# Side-chain replacements in a minibinder against the Holliday junction resolvase Hjc

The target, archaeal Hjc: MRGRNYEREFCDFVITKGYHAERIAGSGLRRESVCDAVLIKDGKAYLVEIKSTRDKVYYLSDKQGVRERIKELIKVSKKCGAIPLLAVRFKGKNKWVVKRLNYRLKKVDSRDKSLI

The starting 69-residue binder: MSRRRLSFEELLIRFVRDIQAGRLSARELRRVFRAFRRLGHSRSPRDKRAAMAVIAEVLDEAERRRRRR

Co-folded model of the target and the binder:
């Protein structure tokens, strides 16, 4: 398994949970994309930012530029009625934790309950 | 001409609204997703414009079809 293929892994994971999932971000053009993937289930759309870490906790405030991407993702989601999500791959635990985004979210803990 | 250029964000918003309104067939969904992926992988402005044109074309046709109901 290639380390930088975690976005594909995420889409494969949520497909087993009954979602339609597609990546829309590609190499070299991340500035134009407001999210990494779009999910669809039961007529609802989800706009997803996908991250990975070797740590047990992913801190949003520690990453340059991440807060601005998250703010833009939330704005776009509101404009179109989609649900904004943050999906974190915890490599050490071989698991995903998916959380609904809002402006107050500061961290994702590997032990948090996952929405998916 | 240049003022009519659609941004990635505007096309994504239209796409998502159409998804949630049930206005797109499975075939149309696949076409738009493929075009978004092409847009994300392209290094050429020409290829980016072509991918964006495909997205707009599919969404415009869905809009025309909706008006006929």
């Amino acid at each position: 398994m290639r380390g930088r293929n975690y976005e594909r892994e995420f889409c494969d994971f949520v497909i087993t949970k009954g979602y339609h999932a597609e990546r829309i971000a590609g190499s070299g053009l991340r500035r134009e994309s407001v999210c990494d993937a779009v999910l669809i289930k039961d007529g609802k759309a989800y706009l997803v930012e996908i991250k990975s870490t070797r740590d047990k906790v992913y801190y949003l405030s520690d990453k340059q530029g991440v807060r601005e991407r998250i703010k833009e993702l939330i704005k776009v989601s509101k404009k179109c009625g989609a649900i904004p999500l943050l999906a974190v791959r915890f490599k050490g635990k071989n698991k995903w934790v998916v959380k609904r985004l809002n402006y107050r979210l500061k961290k994702v803990d590997s032990r948090d309950k996952s929405l998916i | 001409m240049s003022r009519r250029r659609l941004s990635f964000e505007e096309l994504l918003i239209r796409f998502v609204r159409d998804i949630q309104a049930g206005r797109l067939s499975a075939r149309e969904l696949r076409r738009v997703f493929r075009a978004f992926r092409r847009l994300g992988h392209s290094r050429s402005p020409r290829d980016k414009r072509a991918a964006m044109a495909v997205i707009a074309e599919v969404l415009d046709e869905a809009e025309r079809r909706r008006r006929r109901r």

The site spanned target strands carrying H20, E22, R23, V38, I40 and L47, a loop carrying I24, and a helix carrying V76, K79 and C80. The binder's first helix lay against that target helix, and its second crossed the strands. Each round modified the parent sequence, meaning the best design up to that point. All structures and outcomes here are model predictions, and none has been checked by experiment.

## Round 1: I19V, F33L and R37H

Binder I19 rested on target I40, F33 covered target H20, E22, I24, V38 and I40, and R37 only grazed target E22 and R23. The variant's predicted affinity came out ahead of the starting design's, and it became the parent sequence.

V19 still met target I40, while L33 kept target H20, E22 and V38. H37 hydrogen-bonded to target E22 and the backbone of target R23. A compact polar ring may suit this strand better than a flexible arginine, though the gain could not be assigned to one replacement.

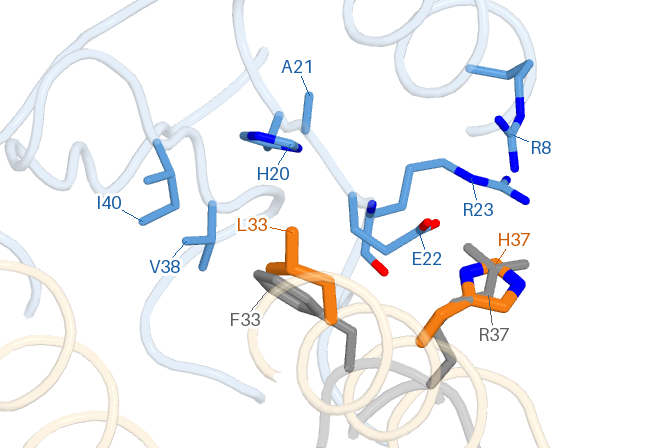
F33L and R37H near target H20, E22, R23 and V38, with old side chains gray, new ones orange and target residues blue. Dashes in these pictures mark polar contacts in a single prediction; the text follows the consensus of the predictions, so the two can differ.

## Round 2: L12K and L29Y

Binder L12 lay against target I24 and L47, and binder L29 against target H20 and I40. With these replacements, the binder was predicted to rank far below the parent sequence.

No reliable binding arrangement emerged. Burying lysine's charge among hydrophobic side chains was probably costly, although the bulkier tyrosine may also have interfered.

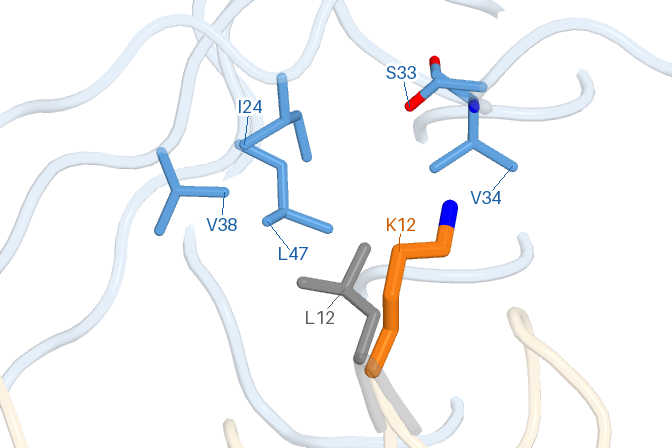
L12K, laid onto the parent's pose, near target I24, V34, V38 and L47.

## Round 3: L12D and K48R

Binder L12 again started from target I24 and L47, while binder K48 had no lasting contact. If tested, this variant would be expected to fall far behind the parent sequence.

The model could not place it with confidence. Since K48R was conservative, aspartate was the likelier cause: a carboxylate gives up water on burial and gets nothing back from hydrocarbon neighbors.

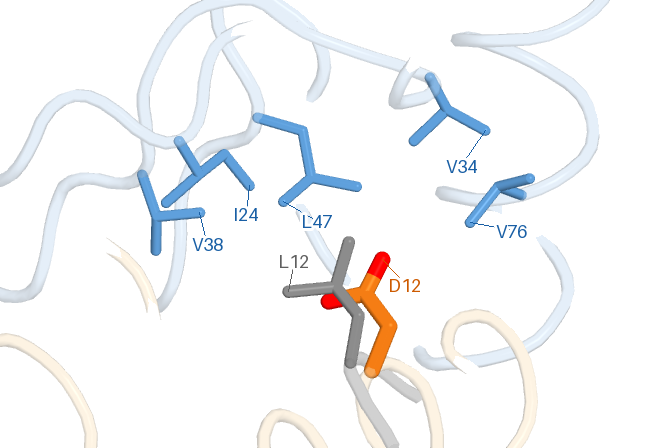
L12D, laid onto the parent's pose, near target I24, V38, L47 and V76.

## Round 4: Q20R, A21L and F36L

Binder Q20 hydrogen-bonded to the backbone of target C80, A21 had no regular partner, and F36 leaned on target I24. Predicted affinity dropped far below that of the parent sequence.

R20 kept the bond and touched target G81, L21 made no steady contact, and L36 still reached target I24. Binder L29 lost target I40, but such modest changes did not explain so large a drop.

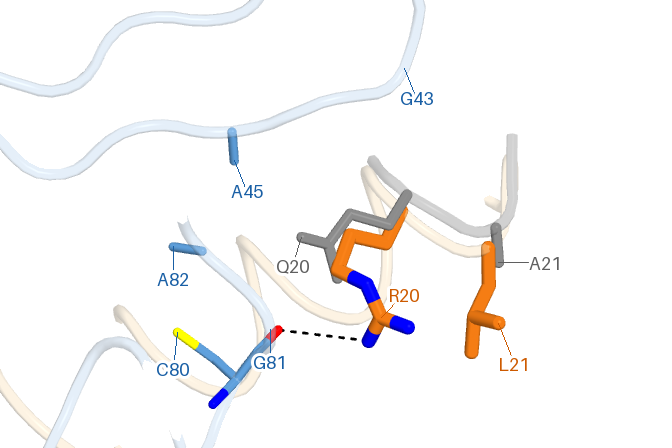
Q20R and A21L, with target A45, C80 and G81.

## Round 5: F8H, L33N and H37Y

Binder F8 touched target I24 and S33, L33 sat on target H20, E22 and V38, and H37 bonded to target E22 and R23. In the model, the variant ranked far beneath the parent sequence.

Its placement was uncertain. Two hydrophobic contacts had turned polar, and tyrosine probably could not reproduce histidine's bonding geometry; any of these could have mattered.

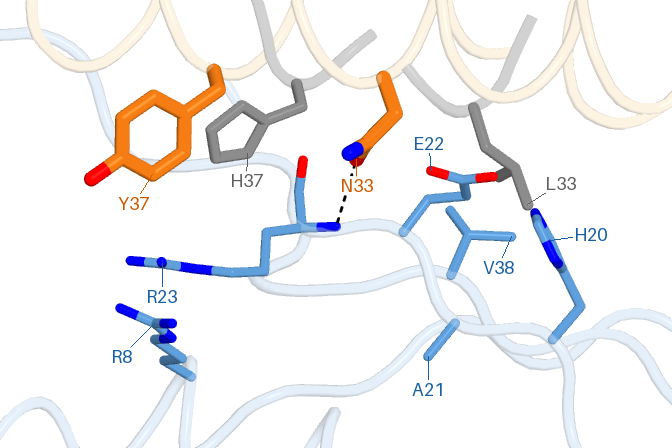
L33N and H37Y, with target H20, E22, R23 and V38.

## Round 6: L12I and R17G

Binder L12 contacted target I24 and L47, while R17 lay on target C80 and bonded to the backbone of target K79. In a test, this pair would be expected to trail the parent sequence badly.

I12 kept only target L47, G17 had no steady contact, and binder L29 lost target I40. Isoleucine branches closer to the backbone than leucine and may have fitted poorly, while glycine tends to destabilize helices.

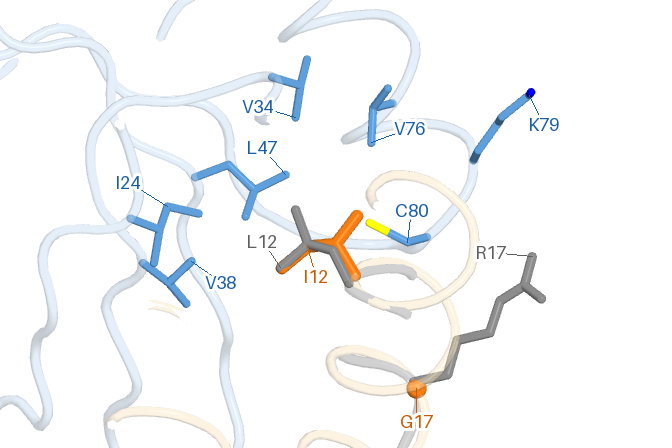
L12I and R17G, with target I24, L47, K79 and C80.

## Round 7: L33M and A35G

Binder L33 rested on target H20, E22 and V38, and A35 had no consistent partner. Set against the parent sequence, the computed affinity came out behind.

M33 kept those neighbors and added target A21 and I40, so wider contact did not guarantee a better prediction. Methionine's flexibility, or a helix weakened by glycine, may have outweighed the extra packing.

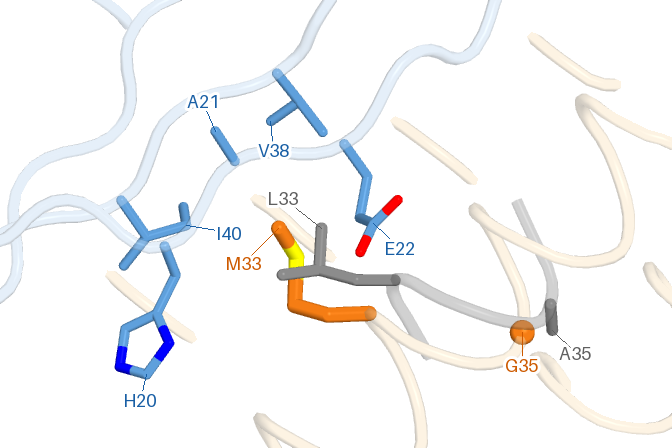
L33M and A35G, with target H20, A21, E22, V38 and I40.

## Round 8: V19Y, L33Y and H37E

Binder V19 touched target I40, L33 covered target H20, E22 and V38, and H37 bonded to target E22 and R23. With these replacements, the predicted rank was far below the parent sequence's.

The binder shifted. Y19 added target G43 and K44, but Y33 kept only target H20, and E37 made neither hydrogen bond. Tyrosine 33 may have fitted badly, and the new glutamate was probably repelled by target E22.

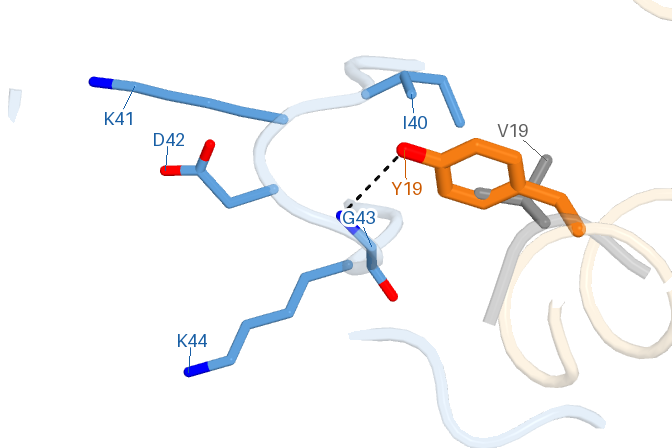
V19Y, with target I40, G43 and K44.

## Round 9: R17V and H37R

Binder R17 engaged target K79 and C80, and H37 engaged target E22 and R23. Put to a test, the variant would be expected to finish behind the parent sequence.

V17 and R37 still touched target C80 and E22, respectively, but their predecessors' hydrogen bonds were gone. This suggested that bonding geometry at 37 counted for more than opposite charge, although valine's poor helix propensity could also have contributed.

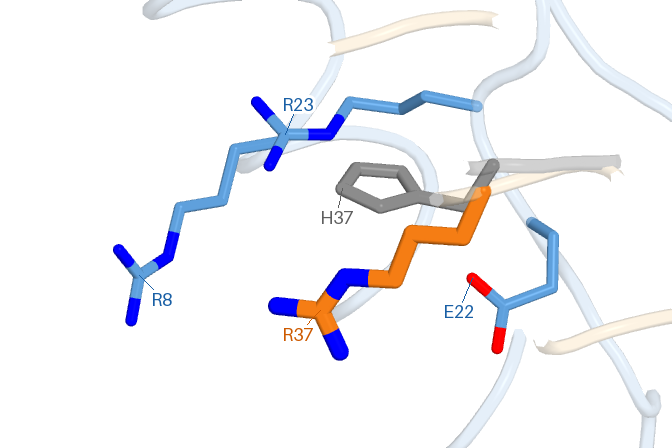
H37R, with target R8, E22 and R23.

## Round 10: I13A, L29F and L33K

Binder I13 lay on target V76, K79 and C80, L29 on target H20 and I40, and L33 on target H20, E22 and V38. The predicted affinity came out far behind the parent sequence's.

The model found no dependable complex. Lysine beside hydrophobic target V38 was a plausible cause, as were reduced packing at 13 and crowding at 29.

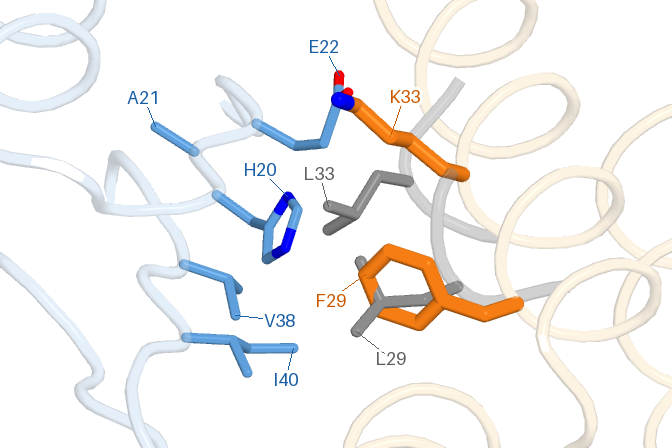
L33K and L29F, with target H20, E22, V38 and I40.

## Round 11: R17Q and L33I

Binder R17 touched target C80 and bonded to target K79, while L33 met target H20, E22 and V38. The modelled variant ranked far under the parent sequence.

Q17 kept target C80 without the bond, and I33 retained only target H20. Because isoleucine and leucine are isomers, the lost packing pointed to a matter of shape, though R17Q may have shared responsibility.

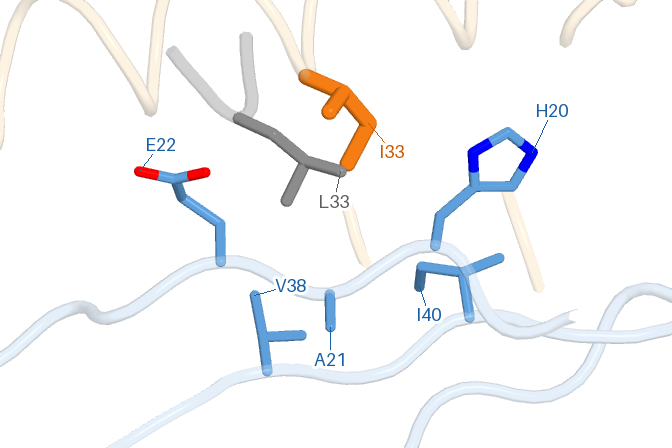
L33I, with target H20, E22 and V38.

## Round 12: F8D, R17F and L33I

Binder F8 met target I24 and S33, R17 met target K79 and C80, and L33 met target H20, E22 and V38. If tested, this combination would be expected to lag far behind the parent sequence.

No convincing binding position was found. Besides repeating L33I, it removed a hydrogen-bond donor at 17 and put a charge near target I24, probably compounding the damage.

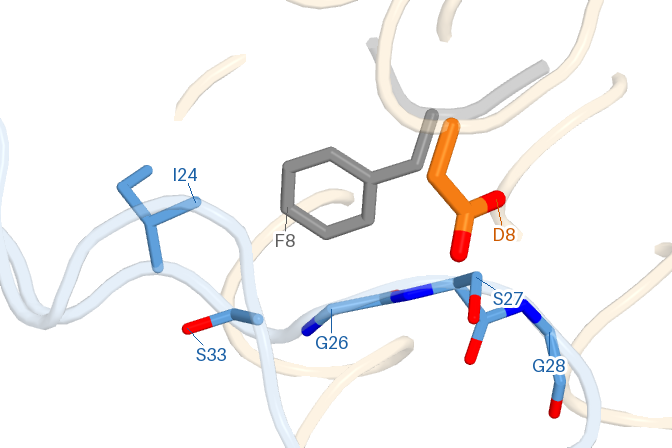
F8D, with target I24, G26 and S33.

## Round 13: I13K and L29I

Binder I13 contacted target V76, K79 and C80, and L29 contacted target H20 and I40. Predicted affinity came out ahead, and this variant became the parent sequence.

K13 kept only target C80, and I29 kept both neighbors. Binder L12 traded target I24 for C80, while binder V16 and Q20 engaged target G81. The salt bridge from binder E9 and the hydrogen bond from binder R17, both to target K79, disappeared. The first helix may have settled more favorably, with lysine's stem packing and its charge in water, but neither replacement was tried alone.

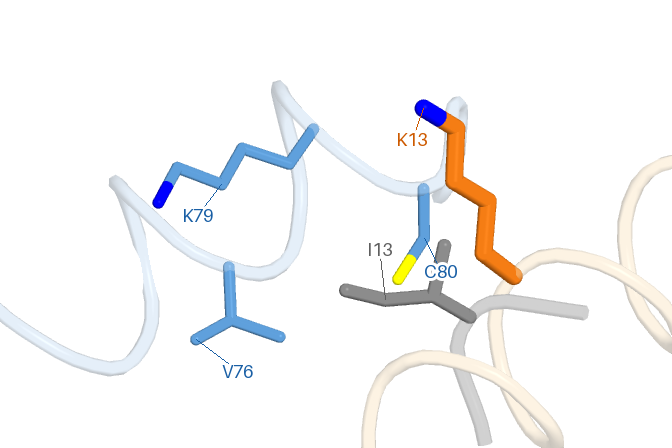
I13K, with target V76, K79 and C80.

## Round 14: A26D and G40M

Binder A26 only brushed target H20, and G40 hardly reached target I24, A25 and G26. With both replaced, the binder was predicted to rank alongside the parent sequence, which was retained.

D26 hydrogen-bonded to target H20, and M40 lay against target I24, E32 and S33. However, binder F36 lost target I24 and binder H41 lost target R23, so gains and losses may have cancelled.

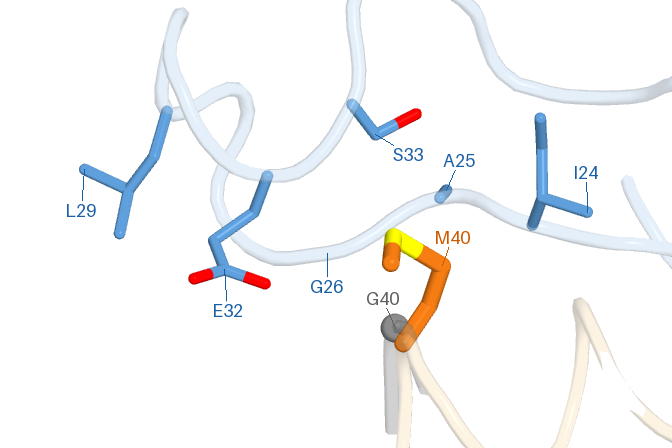
G40M, with target I24, E32 and S33.

## Round 15: L33A and G40A

Binder L33 now covered target H20, A21, E22 and V38, while G40 skimmed the target's I24 loop. A test would be expected to put this variant far behind the parent sequence.

It could not be positioned reliably. Since position 40 had accepted methionine, the likelier problem was a gap left by alanine at 33.

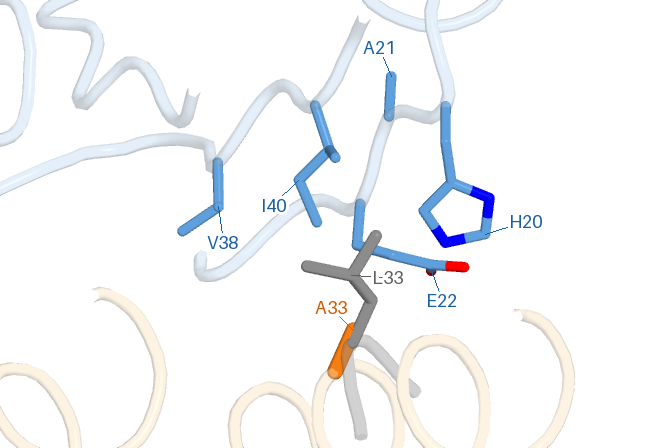
L33A, with target H20, A21, E22 and V38.

## Round 16: L12V, A26D and G40M

Binder L12 rested on target L47 and C80, while A26 and G40 made only glancing contact. The computed affinity fell far short of the parent sequence's.

D26 again bonded to target H20 and M40 met target I24 and S33, but V12 lost target L47. The other two replacements had been neutral together in round 14, which singled out L12V. Valine was probably too short.

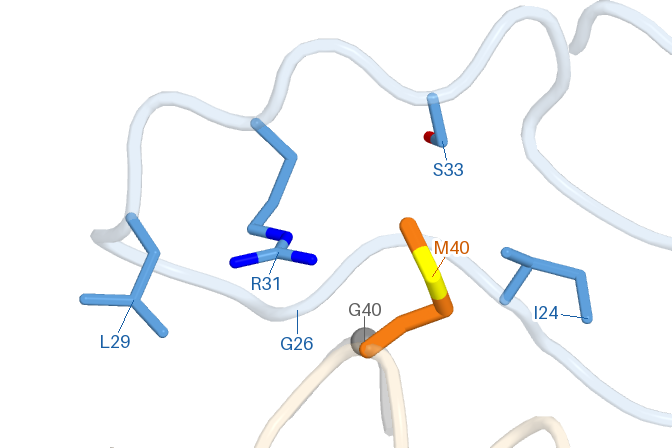
G40M, with target I24, G26 and S33.

## Round 17: L12V and R66E

Binder L12 touched target L47 and C80, and R66 had no persistent contact. With this pair, the binder was predicted to rank far below the parent sequence.

E66 made no steady contact either, and V12 scarcely reached target L47 or C80. Binder V16 and H41 also lost target G81 and R23, respectively. This again suggested that position 12 needed leucine's reach.

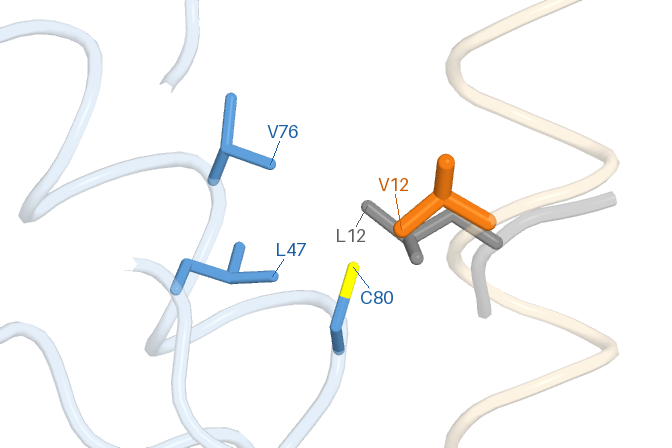
L12V, with target L47, V76 and C80.

## What this target wants from a binder

The best design came from round 13 and carried I13K, I19V, L29I, F33L and R37H. Its interface was modelled with confidence, and it was predicted to bind better than the starting design.

Its sequence: MSRRRLSFEELLKRFVRDVQAGRLSAREIRRVLRAFHRLGHSRSPRDKRAAMAVIAEVLDEAERRRRRR

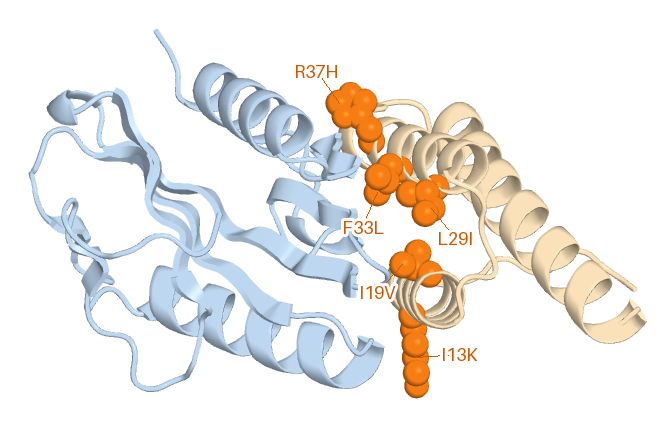
The final complex, with the target pale blue, the binder pale orange and side chains that differ from the start as orange spheres.

The predictions favored leucine at binder position 12, against target L47 and C80, and at 33, across target H20, A21, E22 and V38. Every variant replacing either leucine fared worse, with the cleanest evidence at 12. They also favored histidine at 37, hydrogen-bonding to target E22 and the backbone of target R23.

Around these, the favored design placed hydrophobic binder residues F8 and F36 on target I24, F15, V19 and I29 on target I40, and V16 on target A45, C80 and G81. Binder Q20 and H41 bonded to the backbone of target G81 and A25, respectively. Position 13 accepted lysine, and the bonds to target K79 appeared dispensable.

The predictions argued against charged, shorter or beta-branched side chains at 12 and 33, an acid facing target E22, and possibly new glycines within the helices. Because replacements came in groups, most of these preferences remained inferences, but a close fit seemed to matter more than added contacts.